Reading an antibody interface on a GST N-terminal domain

The starting design is an antibody Fv set against a GST N-terminal domain-containing protein from a Chloroflexota bacterium. Its VH loops reach across a helix, a strand and neighboring loops of the target, while VL meets the end of that helix. All structures and outcomes here are computed, so every statement about binding is a prediction rather than a measurement.

Target sequence, possibly one domain of the protein: MALIMYSIPGCGTCARAKREMIAEEIDFEERNININEQWYQEAIKLAVTVPIFIHEDDRVEIGWRGDSGCLFQ

Starting design: VH: QVQLVQSGAEVKKPGSSVKVSCKASGGTLRTYIIGWVRQAPGQGLEWVGSVLAILGTTNYARKFQGRVTITADKSSNIAYMELTSLRFEDTAVYYCARAFPNTDSDYISASYAIMTVWGQGTTVTVSS VL: QSALTQPPSASGSPGQSVTISCTGTYNDVDFINSVSWYQQHAGKVPKLMIFEVSYRRSGVPDRFSGSKSGNTASLTVSGLQAEDEADYYCSSYDSSLDENVFGGGTKLTVL

Folding the sequences together gives this model.
């Protein structure tokens, strides 16, 4: 399973994570929780902020490189 | 690593149609934009159109509107571009590319594309 | 007749710097802020080098840089090397037409 990132539009931490991952050639699947109810329901089970990452080994990471992210609930 | 593999070269007569496939392996198309870009011999890159696979929404360059149909089959991980009423000037290499959508807006456009992965290209020759 | 205008050619000697411009036909900050740069060697597929003006992909040498001023984005190649000889395309999102747009391309020759 590839790296998964749950995100919302307008979150600066999500935007920074995406730009840095694209620049670093890290492949990932972005899940914009504003356009898909199932992704929103998955995200609320994991955290109260975005971005939320699910790594290939199923490890959950919340936030990005020291930034705690944006509330979405 | 995600790879995009396109269907083989086509030789077509004027007035006919072509349908090019683009299959992803090592990654998904589902959450991405799949763009189609062509390049006529000795010419530059030209955007044909795109699909945002999860929503099925499409955008086409105005010059192709009415002649092009772009689709994505999320279950098979294959995107398609069909171009009808072929003309001699449609002779080109047709590339598919997987692209990230815009992060900064709730507006979701299939035309916003950062094309990070490209297929090998499909040569379409329109000849009598 | 692209909405993005590039010079058709550029050249420099090894070790020099070359700048390739990409000018929008209208003043739109969002149009220029979305500019990407693609490199295409002869007979090869295009490769994304820089996106959103100045963000460089990790596999791209740091002698490639992007910038903007007004309605013009620029790709600068410093310390020019023979392998930099290629065609370079800018691309952006035109929100008024809801279309993706490529510039006409610039053939970079290393003398």
């Amino acid at each position: 399973m590839a790296l998964i990132m749950y995100s919302i539009p307008g979150c600066g931490t999500c935007a920074r994570a995406k730009r840095e991952m694209i620049a670093e050639e890290i492949d990932f699947e972005e899940r914009n929780i504003n356009i898909n109810e199932q992704w929103y329901q998955e995200a609320i089970k994991l955290a109260v902020t975005v971005p939320i990452f699910i790594h290939e080994d199923d490890r959950v990471e919340i936030g990005w490189r020291g930034d705690s992210g944006c509330l979405f609930q | 690593q995600v790879q995009l593999v396109q269907s083989g070269a086509e030789v077509k007569k004027p007035g006919s149609s072509v349908k090019v496939s683009c299959k992803a392996s090592g990654g998904t198309l589902r959450t991405y934009i799949i763009g189609w870009v062509r390049q006529a011999p000795g010419q530059g890159l030209e955007w044909v159109g795109s699909v945002l696979a999860i929503l099925g929404t499409t955008n086409y360059a105005r010059k192709f509107q009415g002649r092009v149909t772009i689709t994505a089959d999320k279950s098979s991980n294959i995107a398609y571009m069909e171009l009808t009423s072929l003309r001699f000037e449609d002779t080109a290499v047709y590339y598919c590319a997987r692209a990230f959508p815009n992060t900064d807006s709730d507006y979701i456009s299939a035309s916003y594309a950062i094309m990070t992965v490209w297929g090998q290209g499909t040569t379409v020759t329109v000849s009598s | 007749q692209s909405a993005l205008t590039q010079p058709p050619s550029a050249s420099g000697s090894p070790g020099q710097s070359v700048t390739i411009s990409c000018t929008g036909t209208y003043n739109d900050v969002d149009f220029i802020n979305s500019v990407s740069w693609y490199q295409q060697h002869a007979g090869k597929v295009p490769k994304l080098m820089i996106f959103e003006v100045s963000y460089r992909r990790s596999g791209v040498p740091d002698r490639f840089s992007g910038s903007k001023s007004g309605n013009t984005a620029s790709l600068t190649v410093s310390g020019l090397q023979a392998e930099d000889e290629a065609d370079y395309y800018c691309s952006s999102y035109d929100s008024s037409l809801d279309e993706n747009v490529f510039g006409g391309g610039t053939k970079l020759t290393v003398l």

Numbering runs sequentially along each chain. Binder residues are marked VH or VL, and each variant is built on and compared with the best design so far.

What follows from changing VH tyrosine 32 to glutamate and VL phenylalanine 51 to leucine? VH Tyr32 hydrogen-bonds to the backbone of target Phe28, and VL Phe51, a framework residue, rests against target Arg19, Ile22 and Ala23.

Prediction: The variant ranks far worse, with no reliable pose. Glutamate may be repelled near target Asp27 and Glu29, and leucine may cover the helix less well.

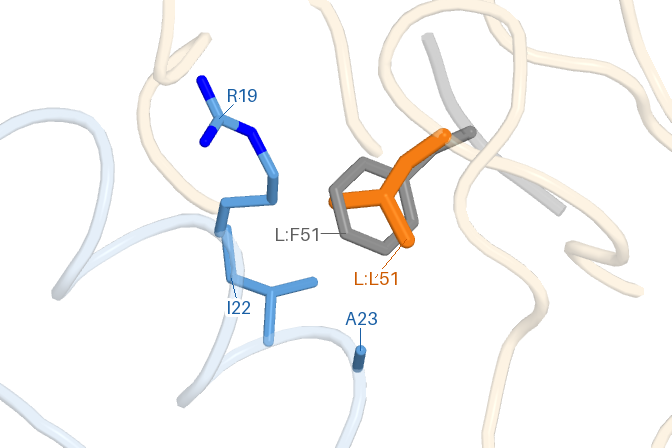
VL phenylalanine 51 to leucine near target Arg19, Ile22 and Ala23, with the old side chain gray, the new one orange and the target blue. In every panel, a dashed line is a polar contact in that particular model; the text follows the consensus of the predictions, so the two can differ.

What if VL phenylalanine 51 to leucine comes with VL arginine 57 to lysine? Beside VL Phe51 on the helix, VL Arg57 forms a salt bridge with target Glu25 and a hydrogen bond to the backbone of Ile22.

Prediction: A large loss, again without a dependable pose. Lysine keeps the charge with fewer hydrogen-bonding options, but the shared leucine could equally be responsible.

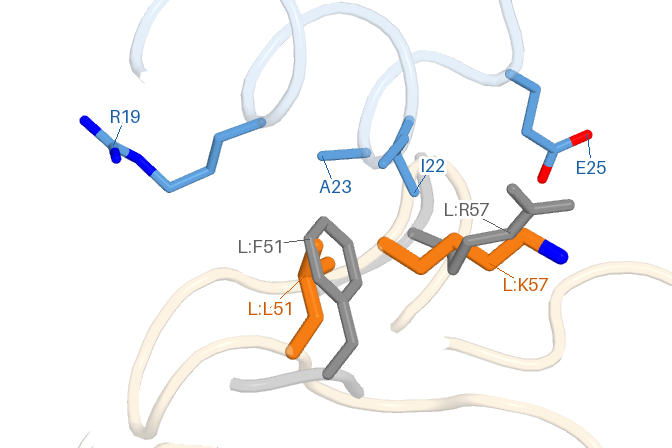
VL phenylalanine 51 to leucine and arginine 57 to lysine, with target Arg19, Ile22, Ala23 and Glu25.

How do VH phenylalanine 100 to leucine and VL phenylalanine 51 to tyrosine fare? VH Phe100, in CDR-H3, lies against target Ile22 and Phe28, while VL Phe51 also touches Ile22.

Prediction: They rank far worse, and the complex cannot be placed with confidence. Removing one ring and adding a hydroxyl to the other may disrupt the nonpolar packing around Ile22.

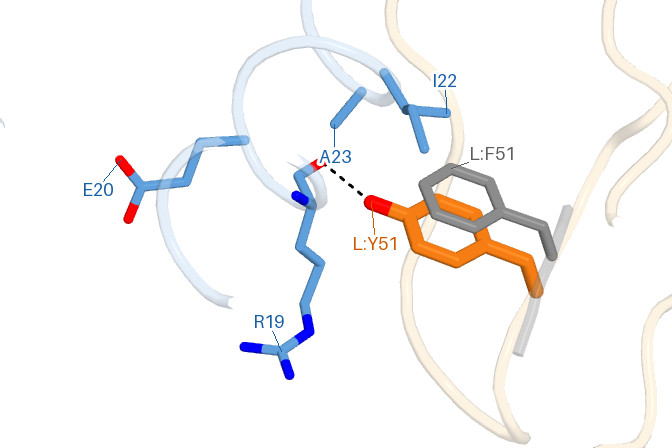
VL phenylalanine 51 to tyrosine, with target Arg19, Glu20, Ile22 and Ala23.

What about VH threonine 31 to tyrosine and aspartate 104 to isoleucine, with VL phenylalanine 51 to tyrosine and serine 58 to arginine? VH Thr31 touches target Glu29 and Trp39, and VH Asp104 pairs with Arg19. VL Phe51 covers the helix, and VL Ser58 contacts target Ala23, Glu24 and Glu25.

Prediction: The loss is large and the pose uncertain. Isoleucine cannot keep the salt bridge, and the other three residues add bulk, so several causes are plausible.

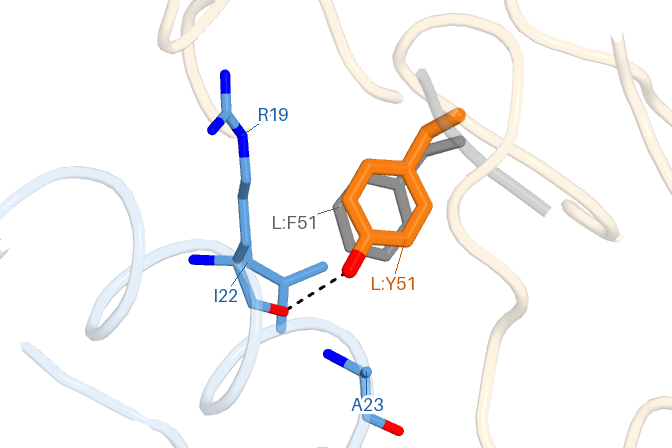
VL phenylalanine 51 to tyrosine, with target Arg19, Ile22 and Ala23.

How does the design respond to VH tyrosine 32 to histidine, leucine 55 to phenylalanine, phenylalanine 100 to tyrosine and serine 105 to threonine? VH Tyr32 bonds to the target's Phe28 backbone, and VH Phe100 touches Ile22 and Phe28. The other two have no lasting contact.

Prediction: It ranks better, and all four replacements carry forward. VH His32 and Tyr100 preserve the old contacts, VH Phe55 reaches target Ile35, and VH Thr105 grazes Pro9. VH Ile114 also meets target Ile22. Added nonpolar contact may explain the gain, though no replacement is isolated.

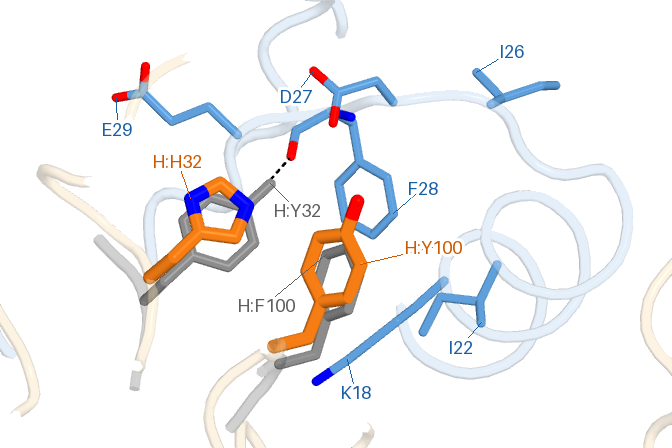
VH phenylalanine 100 to tyrosine and tyrosine 32 to histidine, with target Lys18, Ile22 and Ile26 through Glu29.

What comes of VH arginine 30 to lysine, threonine 103 to serine and serine 111 to alanine? VH Arg30 pairs with target Glu29 but lies near the like-charged Arg31. VH Thr103 leans on target Lys18, and VH Ser111 has no regular partner.

Prediction: A gain, making this the best design so far. VH Ser103 hydrogen-bonds to target Lys18 and Glu30, while VH Lys30 and Ala111 make no steady contact and the VH Ile114 contact disappears. The new bonds and reduced repulsion may outweigh the lost salt bridge.

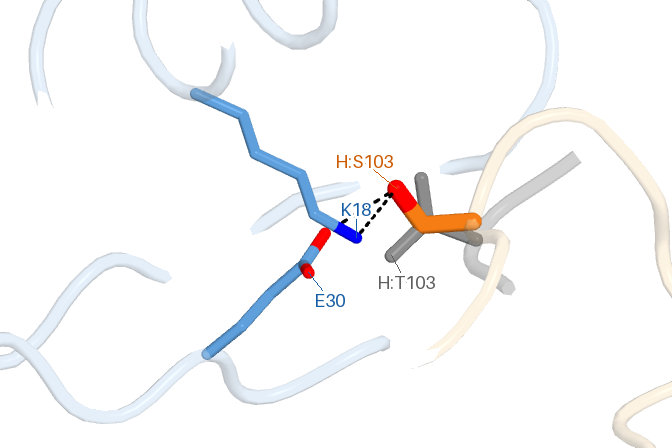
VH threonine 103 to serine, with target Lys18 and Glu30.

What happens with VH glycine 56 to aspartate and aspartate 106 to asparagine? VH Gly56 has no stable contact, and VH Asp106 now hydrogen-bonds to target Asn34.

Prediction: The variant ranks better, and both replacements are kept. VH Asn106 bonds to target Asn32 and settles against Asn34 and Ile35, while VH Asp56 stays unengaged. VH Val2 gains target Asp27, and VL loses contacts with Glu24 and Glu25. An amide, able to donate and accept hydrogen bonds, may suit this uncharged patch.

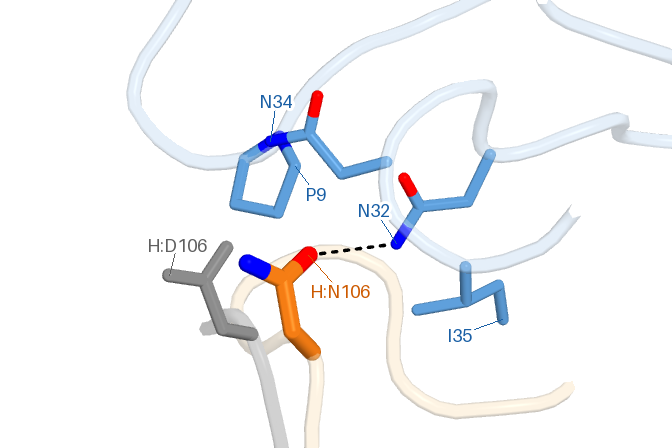
VH aspartate 106 to asparagine, with target Pro9, Asn32, Asn34 and Ile35.

Where do VH isoleucine 54 to leucine and tyrosine 100 to asparagine lead? VH Ile54 touches target Trp39. VH Tyr100 spans target Ile22 and Phe28 and, in the best design so far, also bonds to the Phe28 backbone.

Prediction: To a large loss. VH Leu54 still meets Trp39, but VH Asn100 loses Ile22 and the backbone bond, and VH Asn106 slips off Asn34. Asparagine is probably too small and polar to stand in for the ring.

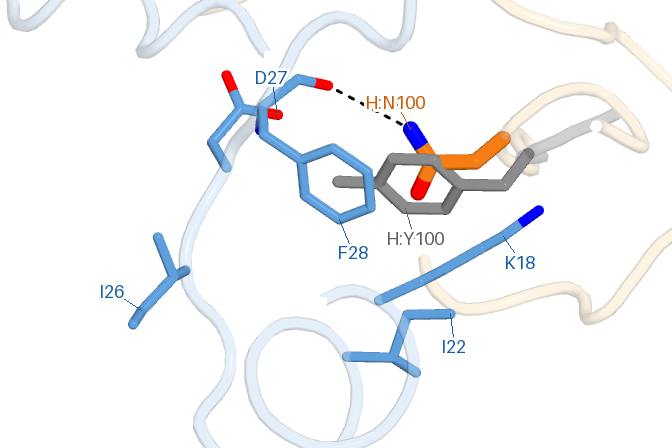
VH tyrosine 100 to asparagine, with target Lys18, Ile22, Ile26, Asp27 and Phe28.

What is the effect of VL phenylalanine 51 to tyrosine and tyrosine 55 to serine? Both original rings lie against target Arg19, and VL Phe51 also covers Ile22 and Ala23.

Prediction: The design ranks far worse and has no trustworthy pose. Serine offers little surface to Arg19, and the added hydroxyl at VL 51 may fit poorly against the helix.

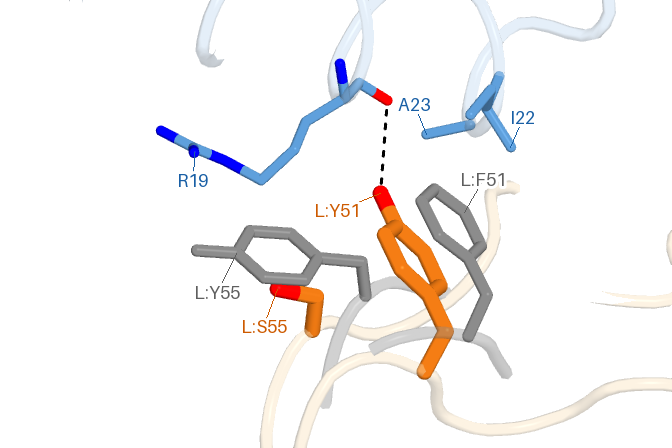
VL phenylalanine 51 to tyrosine and tyrosine 55 to serine, with target Arg19, Ile22 and Ala23.

How about VH isoleucine 54 to methionine and tyrosine 100 to isoleucine? The old residues contact target Trp39 and the Ile22–Phe28 patch, respectively.

Prediction: A large loss, although both new residues touch the same partners. The bond to the Phe28 backbone goes, as do contacts from VH Phe55, Ser103 and Thr105. Nonpolar character alone seems insufficient at VH 100, though the methionine may contribute.

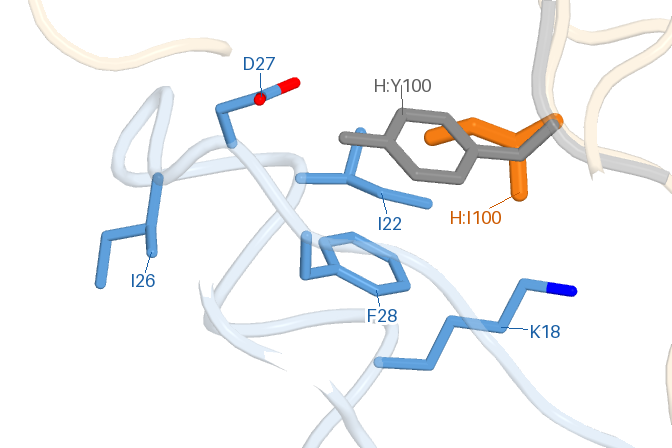
VH tyrosine 100 to isoleucine, with target Lys18, Ile22, Ile26, Asp27 and Phe28.

What results from VH lysine 30 to serine, phenylalanine 55 to leucine, tyrosine 100 to phenylalanine and asparagine 106 to aspartate? VH Lys30 has no steady partner, VH Phe55 touches target Ile35 and Trp39, VH Tyr100 holds Ile22 and Phe28, and VH Asn106 engages Asn32, Asn34 and Ile35.

Prediction: It ranks worse. VH Ser30 stays free, VH Leu55 loses Trp39, and VH Asp106 bonds only to Asn34. VH Phe100 adds target Lys18 but lacks the backbone bond. These losses apparently outweigh VL's recovered contacts with target Glu24 and Glu25.

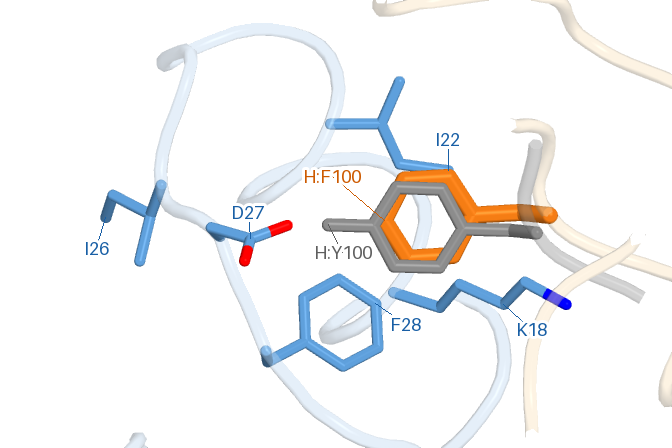
VH tyrosine 100 to phenylalanine, with target Lys18, Ile22, Ile26, Asp27 and Phe28.

What do VL arginine 56 to tyrosine and arginine 57 to tyrosine do? VL Arg56 only brushes target Ala23, while VL Arg57 touches Ile22 and forms the Glu25 salt bridge.

Prediction: They bring a large loss. VL Tyr56 still brushes Ala23, and VL Tyr57 keeps both partners but offers Glu25 only a neutral hydrogen bond. Removing two positive charges near the target's acidic Glu24 and Glu25 is a likely cause.

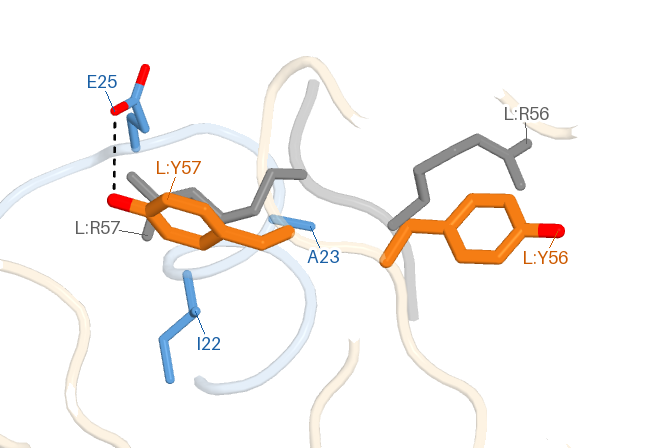
VL arginine 57 to tyrosine and arginine 56 to tyrosine, with target Ile22, Ala23 and Glu25.

How do VH alanine 53 to proline, tyrosine 100 to phenylalanine, serine 103 to aspartate and threonine 105 to serine compare? VH Ala53 has no regular contact, VH Tyr100 and Thr105 bond to target Phe28 and Asn32, respectively, and VH Ser103 bridges Lys18 and Glu30.

Prediction: The variant ranks worse. VH Asp103 forms a salt bridge with Lys18 but sits close to the like-charged Glu30, which may cancel the benefit. VH Phe100 loses the backbone bond, VH Ser105 and Asn106 lose their bonds to Asn32, and VH Pro53 stays unengaged.

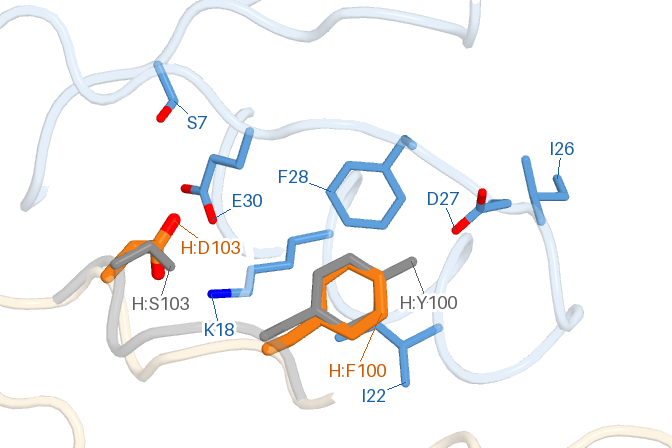
VH serine 103 to aspartate and tyrosine 100 to phenylalanine, with target Lys18, Ile22, Phe28 and Glu30.

What if VH arginine 98 to serine joins VL arginine 56 to lysine? VH Arg98 forms a salt bridge with target Asp27, and VL Arg56 grazes Ala23.

Prediction: A loss. VL Lys56 behaves much as before, but VH Ser98 makes no lasting contact. The missing charge pair is the likelier cause, despite a new backbone bond from VH Val2 to Asp27.

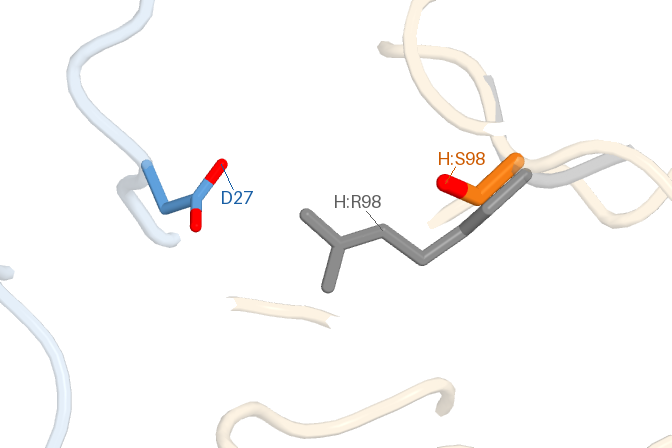
VH arginine 98 to serine, with target Asp27.

What follows VH proline 101 to leucine and threonine 116 to valine, with VL tyrosine 55 to serine? The VH Pro101 backbone bonds to target Lys18, VH Thr116 skims Ile22, and VL Tyr55 lies against Arg19.

Prediction: The design ranks far worse. All three contacts persist, so they do not explain the drop. Elsewhere, VH Ser103 loses its Lys18 bond and VH Phe55 leaves Trp39, perhaps because CDR-H3 shifts without its proline.

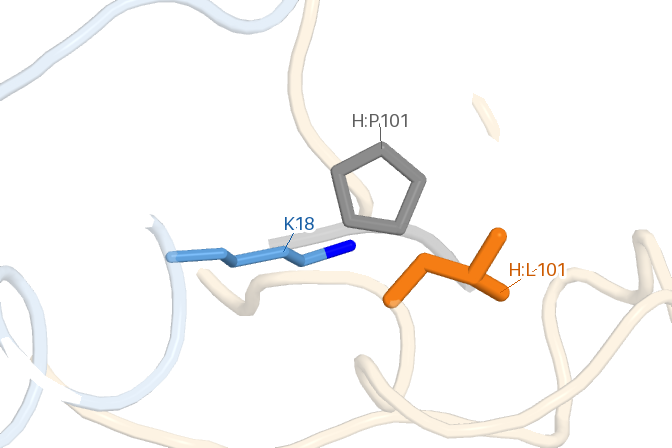
VH proline 101 to leucine, with target Lys18.

What about VH arginine 98 to glutamate and serine 103 to aspartate, with VL phenylalanine 51 to isoleucine and tyrosine 55 to arginine? VH Arg98 pairs with target Asp27, VH Ser103 bonds to Lys18 and Glu30, and both VL rings touch Arg19.

Prediction: The loss is large, and no credible pose emerges. Three replacements could put like charges near target Asp27, Glu30 and Arg19, and the fourth removes a ring from the helix.

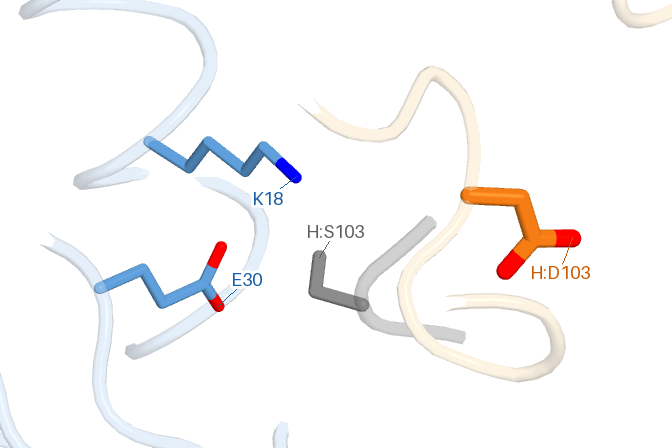
VH serine 103 to aspartate, with target Lys18 and Glu30, in the variant laid onto the earlier design's pose.

The best design overall is the one completed by VH glycine 56 to aspartate and aspartate 106 to asparagine. It also carries VH Lys30, His32, Phe55, Tyr100, Ser103, Thr105 and Ala111, with VL unchanged. It ranks far better than the start, and its predicted interface is confident.

Final design: VH: QVQLVQSGAEVKKPGSSVKVSCKASGGTLKTHIIGWVRQAPGQGLEWVGSVLAIFDTTNYARKFQGRVTITADKSSNIAYMELTSLRFEDTAVYYCARAYPNSDTNYISAAYAIMTVWGQGTTVTVSS VL: QSALTQPPSASGSPGQSVTISCTGTYNDVDFINSVSWYQQHAGKVPKLMIFEVSYRRSGVPDRFSGSKSGNTASLTVSGLQAEDEADYYCSSYDSSLDENVFGGGTKLTVL

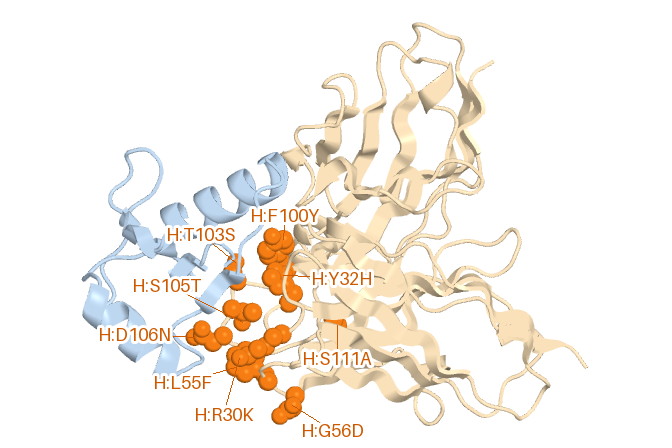
The whole final complex, with the target pale blue, the binder pale orange and side chains that differ from the start as orange spheres.

The predictions favor aromatic cover around target Ile22: tyrosine at VH 100, which also bonds to the Phe28 backbone, and phenylalanine at VL 51. Target Arg19 is met by VL Tyr55 and a salt bridge from VL Glu52. The target's acidic Glu25 and Asp27 suit arginines at VL 57 and VH 98, while its Ile35 and Trp39 take nonpolar contact from VH Ile54, Phe55 and Ile108. Small, neutral hydrogen-bonding residues fit elsewhere, with VH Ser103 between target Lys18 and Glu30 and VH Asn106 beside Asn32.

The predictions argue against nonaromatic residues at VH 100, removing those arginines and placing like charges together. Every variant altering VL Phe51 loses a reliable pose, even with tyrosine. Because replacements always come in groups, these preferences for individual positions remain inferences.